# Changing a minibinder against shikimate kinase

The target is bacterial shikimate kinase: MKSNIVLIGFMGVGKGRTARALAEKTGMFAVDCDDLIESFSNMKVREIFSEFGEPRFRELEQQVAVWLQKQVRNTIISTGGGFFNVPNIRKIGKVVYLHADFNQILETIYAHPNAKKKIKKRPLLNDLAKARTLHESRLPLYRNVADIEIQVGGKTVEQISNAIIKKARLK

The starting design is an 80-residue minibinder: DDFSSDAKEIFEELLSRLIDLKKNKGSKEEIFEALIILSIVFFDSGSFSFGGDFGSVIREFFDNEDEFAEFAEILEDLFQ

This is the structural model for those sequences.
């Protein structure tokens, strides 16, 4: 039986920070799929995109997913934004979707010190509608592959990691 | 597929909006917020490489290297 935990979700939900907190609490190792892609290809992600384009990145992503399924156990796996589309995602491990709505993502960005000092009034609220629609259109895709969904809005990394441990029955 | 094609269309529309803001001397706040929205759409499309083509696309919208570096830090911190 594989005991892997696969963290999926939008940018800004804290997948990496959650993976590190889970590793500390459980004693499991944590790995990042983009790091694995870079290690496997001996190329940086930006080099893969600039030299070969997105199709090559997706091909490497699928090769990493196959390797995770076959060779990796008892590991916390954090993923990039498109990784949930790999066909074998549920065979890699228990899929945990970290959910934040679009406004929560924006608030995370706007809370960053570098954004706080630049954005006071948010003058482009009407331009947000298409970005919000795209974000919401991806919700069913995440939910379709998830075994567990965690609401991250308003919660600390400690609360999120404890909820994952409880729902995924980790020790 | 249809989601990838929709995302590209939205990205190009937002990029065109950003170009218009710069040409029409939009406020620094407007340009900075447009760059944030563009970045969200870029990464939600699953096409992310800040140091690659996306970084090159957005660099010209900053007045200097310090402003670009400050924005890049937001994106880098979000990927942790």
């Amino acid at each position: 039986m594989k005991s892997n935990i696969v963290l999926i979700g939008f940018m800004g939900v804290g997948k990496g920070r959650t993976a590190r907190a889970l590793a500390e609490k459980t004693g499991m190792f944590a790995v990042d799929c983009d790091d694995l892609i870079e290690s496997f290809s001996n190329m940086k992600v930006r080099e893969i995109f600039s030299e070969f384009g997105e199709p090559r990145f997706r091909e490497l992503e699928q090769q990493v997913a196959v390797w995770l399924q076959k060779q990796v156990r008892n590991t916390i796996i954090s993923t990039g934004g498109g990784f949930f589309n790999v066909p074998n995602i549920r065979k890699i491990g228990k899929v945990v979707y970290l959910h934040a709505d679009f406004n929560q993502i924006l608030e995370t960005i706007y809370a960053h010190p570098n954004a706080k000092k630049k954005i006071k009034k948010r003058p482009l609220l009407n331009d947000l509608a298409k970005a919000r629609t795209l974000h919401e259109s991806r919700l069913p895709l995440y939910r379709n592959v998830a075994d567990i969904e965690i609401q991250v809005g308003g919660k600390t990394v400690e609360q999120i990691s404890n909820a994952i441990i409880k729902k995924a029955r980790l020790k | 597929d249809d989601f990838s094609s929709d995302a590209k269309e939205i990205f190009e529309e937002l990029l065109s909006r950003l170009i218009d803001l710069k040409k029409n001397k939009g406020s620094k706040e407007e340009i900075f917020e447009a760059l944030i929205i563009l970045s969200i759409v870029f990464f939600d499309s699953g096409s992310f490489s800040f140091g690659g083509d996306f970084g090159s696309v957005i660099r010209e919208f900053f007045d200097n290297e310090d402003e670009f570096a400050e924005f890049a830090e937001i994106l880098e911190d979000l990927f942790q």

All structures and shifts in binding described here are computed predictions, not measurements.

## Tyrosine in place of Leu21, aspartate in place of Glu30, lysine in place of Glu70

The binder's Leu21 grazes target Leu124, and its Glu30 rests on target Pro123. In helix 4, binder Glu70 hydrogen-bonds to target Asn114 and forms a salt bridge with Lys118. Would this variant be preferred over the starting design for engaging the target?

No, the start is predicted to bind far better and remains the working design, on which the next step builds. The variant has no reliable pose. Repulsion between the new lysine and target Lys118 is plausible, but the three changes cannot be separated.

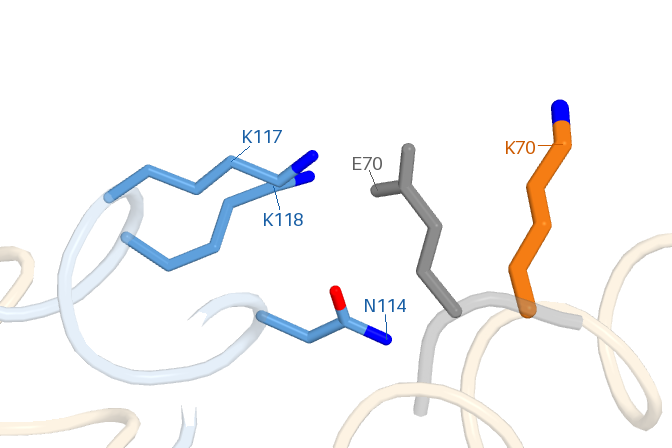
Lysine (orange) in place of Glu70 (gray), overlaid on the earlier pose, with target Asn114, Lys117 and Lys118 in blue. These views use one predicted model apiece and draw its polar contacts as dashes; only those that persist from model to model count as bonds in the text.

## Methionine in place of Arg17, leucine in place of Phe43, tyrosine in place of Phe48, histidine in place of Gln80

Binder Arg17 pairs with target Asp127, binder Phe43 lies against target Met11, and binder Phe48 brushes target Phe49. The binder's terminal Gln80 makes backbone hydrogen bonds with target Gly16 and Arg17. What is the likely effect of these changes?

A large loss in binding is predicted. No trustworthy pose emerges, so the removal of the salt bridge is only one candidate cause.

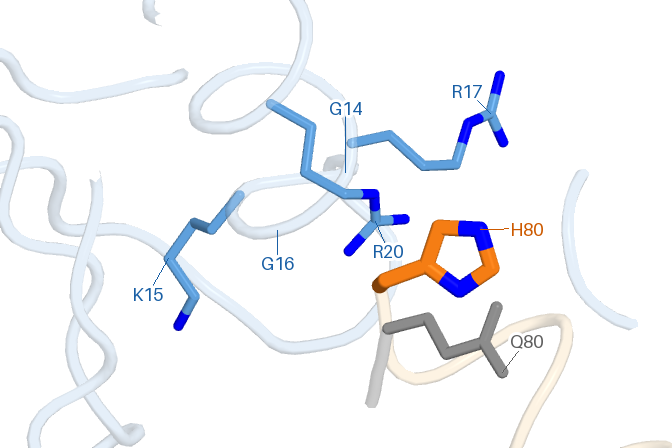
Histidine in place of Gln80, overlaid on the earlier pose near target Gly16, Arg17 and Arg20.

## Glycine in place of Phe50

Phe50 sits in a binder loop and has no lasting contact with the target. Does this change help, hurt or make no difference?

It is predicted to be neutral and is not kept. The glycine makes no lasting contact either. Elsewhere, small shifts go both ways: binder Ser4 gains a hydrogen bond to target Glu54, for example, while binder Leu78 leaves target Met11. The ring probably contributes little to the interface.

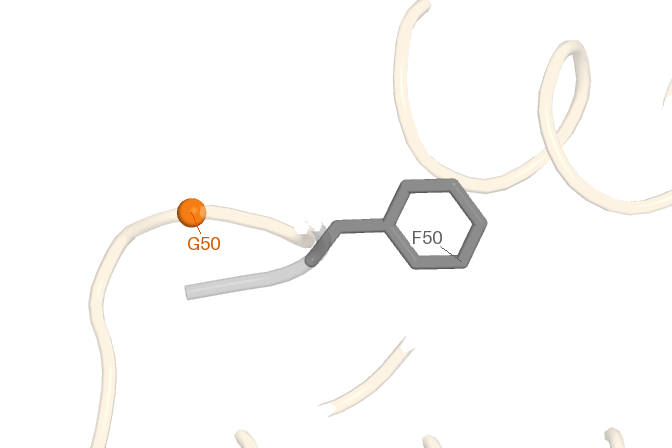
Glycine in place of Phe50, with no target residue close enough to be drawn.

## Histidine in place of Ser39

Ser39, in the binder's helix 2, just reaches target Met11. Does histidine improve complementarity here?

No, predicted binding worsens sharply, and the variant cannot be placed with confidence. A light contact need not mean spare room, and the ring may be too bulky for the space that serine occupies.

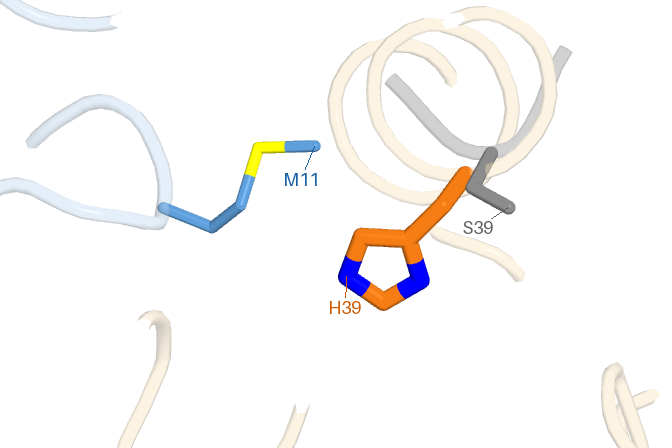
Histidine in place of Ser39, beside target Met11.

## Lysine in place of Glu29, methionine in place of Glu33, leucine in place of Ala34, isoleucine in place of Glu70

In helix 2, binder Glu29 hydrogen-bonds to the backbone of the target loop at Lys120, Lys121 and Arg122. Binder Glu33 bonds to target Tyr110 and Leu124, binder Ala34 grazes that leucine, and binder Glu70 pairs with target Lys118. Is it true that these changes would leave binding unaffected?

No, binding is expected to drop steeply, with no dependable pose. Removing three carboxylates and adding a lysine probably suits this basic stretch poorly, though no single change can be blamed.

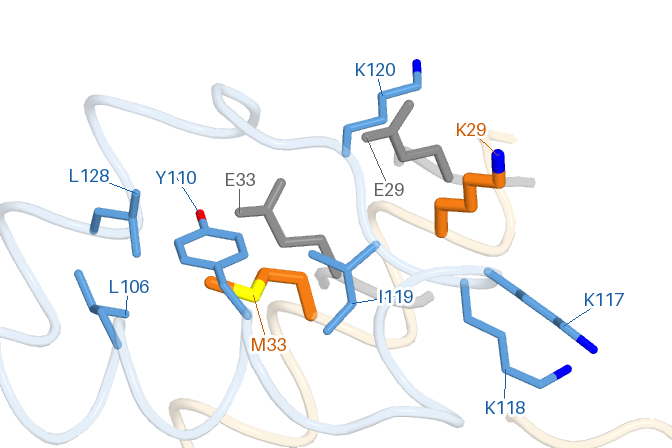
Methionine in place of Glu33 and lysine in place of Glu29, with target residues including Tyr110, Ile119 and Lys120.

## Proline in place of Glu13, isoleucine in place of Phe32, alanine in place of Val41, aspartate in place of Ser47

Binder Glu13 pairs with target Lys130, and binder Phe32 covers target Ala115, Lys118 and Ile119. Binder Val41 nestles against target Ala131 and Leu134, while binder Ser47 hydrogen-bonds to target Glu54. Would this variant be preferred over the working design?

No, the working design is predicted to bind far better. Without a credible pose, several causes remain open: proline may disrupt helix 1, the smaller nonpolar side chains may leave gaps, and aspartate may repel target Glu54.

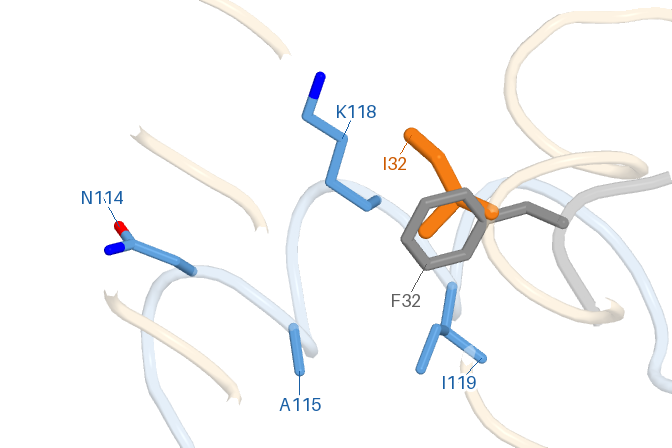
Isoleucine in place of Phe32, with target Asn114, Ala115, Lys118 and Ile119.

## Leucine in place of Val41

This step changes only binder Val41, which meets Ala131 and Leu134 on a target helix. What is the likely effect?

Likely a large loss in binding, and the variant finds no convincing pose. Leucine is also hydrophobic, so shape is the probable issue. The two helices may fit closely around valine and leave no room for a longer side chain.

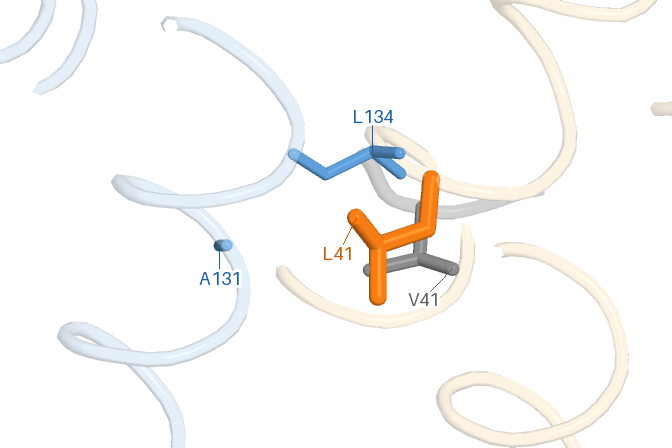
Leucine in place of Val41, with target Ala131 and Leu134.

## Lysine in place of Ser45

Ser45 ends the binder's helix 2 and lightly contacts target Arg138. Is lysine helpful, harmful or neutral?

It is predicted to be very harmful. There is no reliable pose to inspect, but a long, positive side chain near target Arg138 could bring both crowding and repulsion.

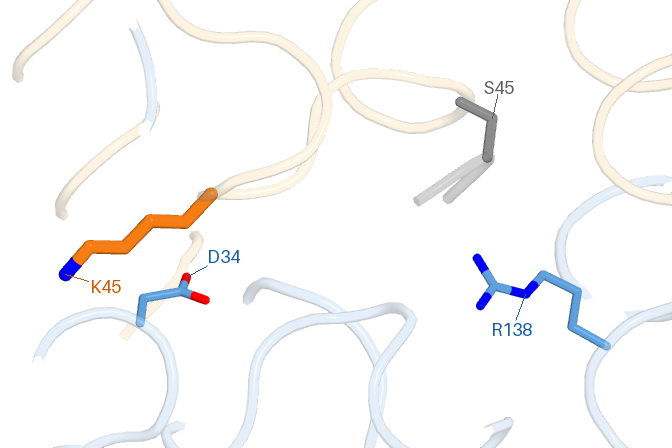
Lysine in place of Ser45, overlaid on the earlier pose with target Asp34 and Arg138.

## Aspartate in place of Glu30, tyrosine in place of Val41, methionine in place of Gly46

Binder Glu30 touches target Pro123, and binder Val41 touches target Ala131 and Leu134. The backbone of Gly46, in a binder loop, hydrogen-bonds to target Arg58. Do these changes improve complementarity?

No, modelled binding is far worse and the pose is uncertain. Since leucine alone is poorly tolerated at position 41, the larger tyrosine is a natural suspect, although the other changes may contribute.

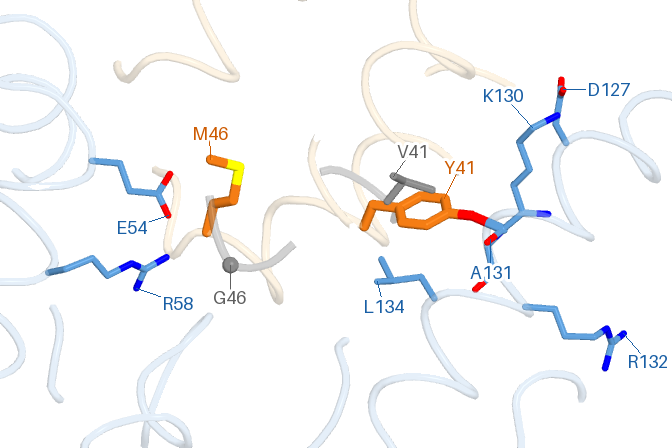
Tyrosine in place of Val41 and methionine in place of Gly46, with target residues including Arg58, Ala131 and Leu134.

## Phenylalanine in place of Glu29 and of Ile40, glutamine in place of Glu67

Binder Glu29 holds the target backbone from Lys120 to Arg122, binder Ile40 leans on target Ile109, and binder Glu67 skims target Lys118. Is it true that binding would be unaffected?

No, predicted binding falls greatly, leaving no clear pose. Phenylalanine cannot make glutamate's side-chain hydrogen bonds, which may matter, as may the extra bulk at position 40.

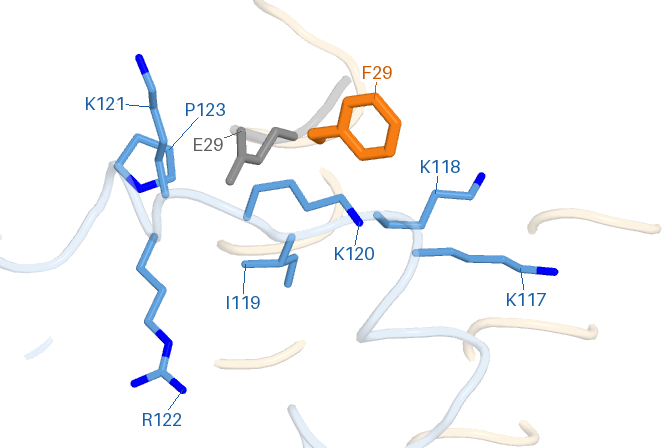
Phenylalanine in place of Glu29, overlaid on the earlier pose beside target Lys117 through Pro123.

## Aspartate in place of Gly52

Gly52 lies in a binder loop without any persistent target contact. Would the aspartate variant be preferred over the working design, which is still the starting sequence?

Yes, it is predicted to bind better and becomes the working design. Asp52 only grazes target Arg46. Among other shifts, binder Ile10 and Ile40 gain contact with target Leu134 and Phe102, respectively. Attraction to the arginine or a less flexible loop could help, but the contacts do not settle the reason.

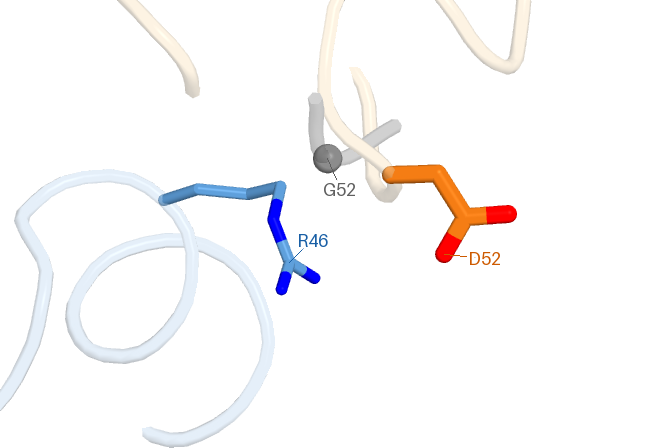
Aspartate in place of Gly52, with target Arg46.

## Histidine in place of Arg17, leucine in place of Glu33, serine in place of Gly51

Binder Arg17 pairs with target Asp127 but now also lies near the like charge of target Lys130. Binder Glu33 hydrogen-bonds to target Tyr110 and the Leu124 backbone, and binder Gly51 brushes target Ser50. What is the likely effect?

Likely a gain in binding, and all three changes are carried forward. His17 hydrogen-bonds to target Asp127 without the like-charge contact. Leu33 gives up the hydrogen bonds and lies against target Arg122, Pro123 and Leu124, while Ser51 just reaches target Arg46. Reduced repulsion and avoiding the cost of burying a carboxylate are both plausible, but neither is isolated.

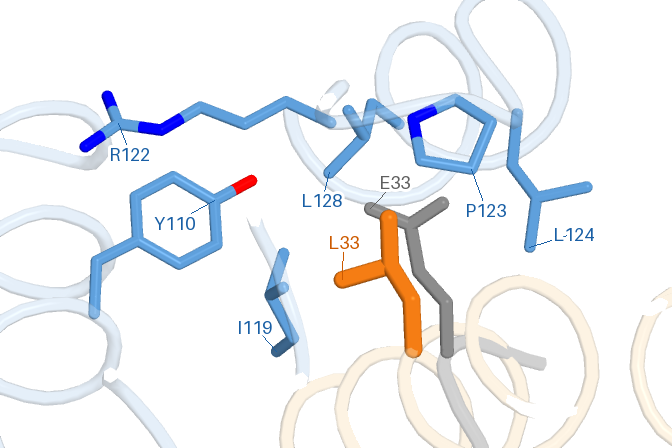
Leucine in place of Glu33, with target residues including Tyr110, Arg122, Pro123 and Leu124.

## Tyrosine in place of Leu21, leucine in place of Glu70, glutamate in place of Asp77, isoleucine in place of Leu78

Binder Leu21 now rests on target Leu124. Along helix 4, binder Glu70 engages target Asn114 and Lys118, binder Asp77 bonds to target Arg17 and His112, and binder Leu78 meets target Ile109. Do these changes help, hurt or make no difference?

They are predicted to hurt badly, and no firm pose results. Losing the salt bridge at position 70 may contribute, though the altered shapes at the other positions could too.

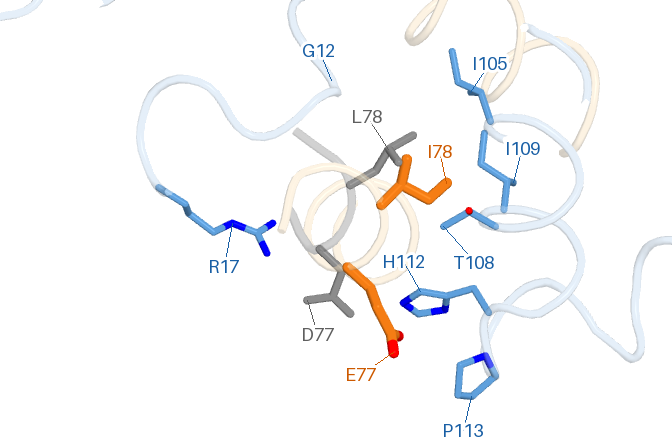
Isoleucine in place of Leu78 and glutamate in place of Asp77, overlaid on the earlier pose near target Arg17, Ile109 and His112.

## Aspartate in place of Ser4, Glu70 and Glu73, glycine in place of Ser47

Binder Ser4 hydrogen-bonds to target Glu54, and binder Ser47 now touches target Phe49. The binder's Glu70 and Glu73 both bond to target Asn114, and Glu70 also pairs with target Lys118. Does this step improve complementarity?

No, predicted binding is about the same, so the working design stays. Asp4 sits near the like charge of target Glu54, Gly47 loses contact, Asp70 keeps Asn114 but loses the salt bridge, and Asp73 loses its hydrogen bond. Binder Phe48 settles onto target Val45 and Phe49, which may offset these losses.

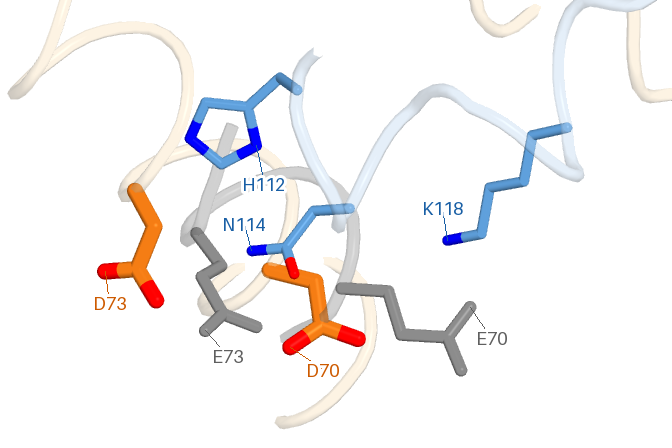
Aspartate in place of Glu70 and of Glu73, with target His112, Asn114 and Lys118.

## Valine in place of Ile10, methionine in place of Asp44, aspartate in place of Glu70 and of Gln80

Binder Ile10 touches target Leu134. In helix 2, binder Asp44 lies among target Phe10, His135 and Arg138, hydrogen-bonding to the last two. Binder Glu70 engages target Asn114 and Lys118, and the backbone of binder Gln80 bonds to target Arg17. Is it true that these changes would leave binding unaffected?

No, binding is predicted to rise, and all four enter the working design. Val10 and Asp70 preserve their predecessors' contacts. Met44 loses the bond to target His135 but fits against Phe10, Leu134 and His135, keeping its backbone bond to Arg138. Asp80 forms a salt bridge with target Arg20. The nonpolar packing and the new charge pair are likely contributors, though their shares are unknown.

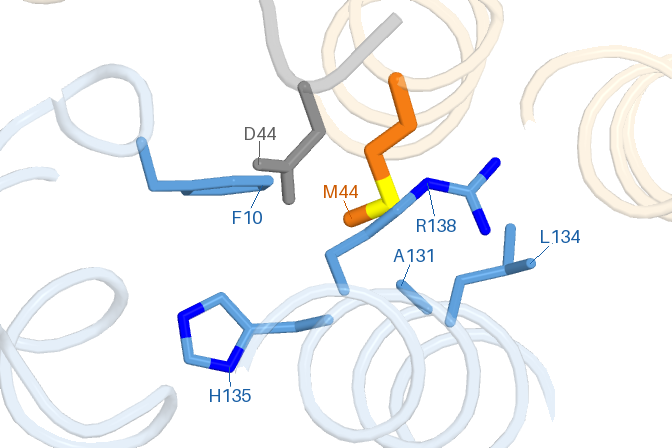
Methionine in place of Asp44, with target Phe10, Ala131, Leu134, His135 and Arg138.

## Histidine in place of Leu21, lysine in place of Glu29 and of Asp80, valine in place of Ile40

Binder Leu21 skims target Leu124, and binder Glu29 still grips the target's basic loop. Binder Ile40 now contacts target Phe10 and Met11, while binder Asp80 pairs with target Arg20. Would this variant be preferred over the working design?

No, the working design is predicted to bind far better. The variant cannot be reliably placed. Both lysines reverse a charge beside positive target residues, so repulsion is a reasonable but unproven explanation.

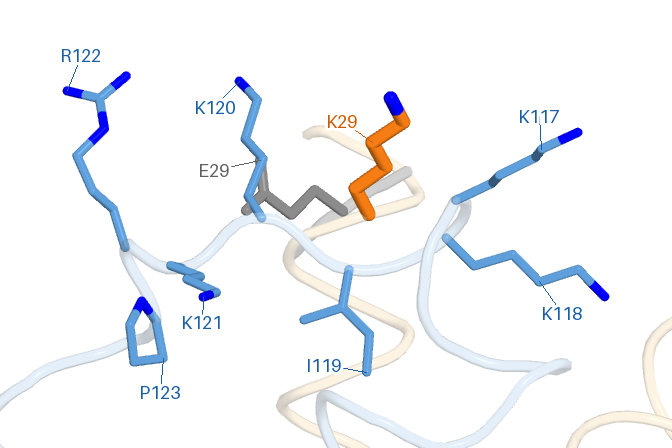
Lysine in place of Glu29, with target Lys117 through Pro123.

## The resulting design and what the target favors

The best design overall has this sequence: DDFSSDAKEVFEELLSHLIDLKKNKGSKEEIFLALIILSIVFFMSGSFSFSDDFGSVIREFFDNEDEFADFAEILEDLFD

It carries Val10, His17, Leu33, Met44, Ser51, Asp52, Asp70 and Asp80. It is predicted to bind far better than the start, with a confidently modelled interface.

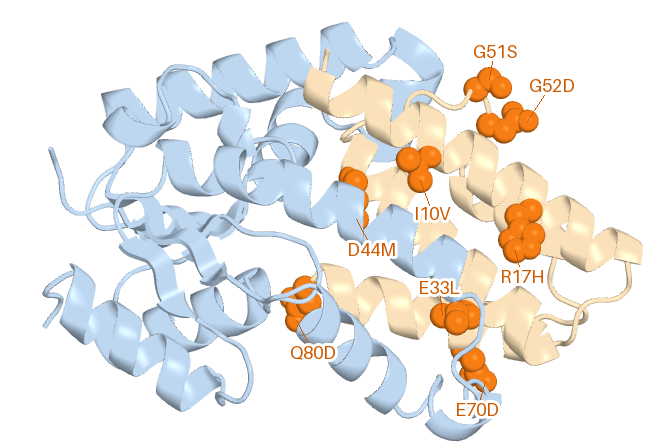
The whole final complex, with the target pale blue, the binder pale orange and the side chains that differ from the start as orange spheres.

The predictions favor a largely nonpolar face on the binder's helix 2. Its Phe32, Leu33, Ile36 and Ile37 cover target Ile109, Ile119, Pro123, Leu124 and Leu128. Its Ile40, Val41 and Met44 meet target Phe10, Met11, Ala131 and Leu134. Binder Phe3, Ala7 and Val10 in helix 1, Phe48 in the loop, and Ile74, Leu78 and Phe79 in helix 4 extend this packing.

Around that face, they favor acidic binder residues near basic parts of the target: Glu29 at the backbone of Lys120 to Arg122, Glu13 by Lys130, Asp52 near Arg46, either acid at position 70 by Lys118, and Asp80 by Arg20. Of these, only Asp52 is tested alone. Hydrogen-bonding acids are not always needed, since positions 33 and 44 accept nonpolar side chains in designs with better predicted binding.

The clearest things to avoid are histidine at binder position 39, leucine at 41 and lysine at 45, each of which alone causes a large predicted loss, suggesting that these sites should stay compact. Removing the acid at position 29 or 70 also looks unfavorable, although that evidence comes only from combined changes.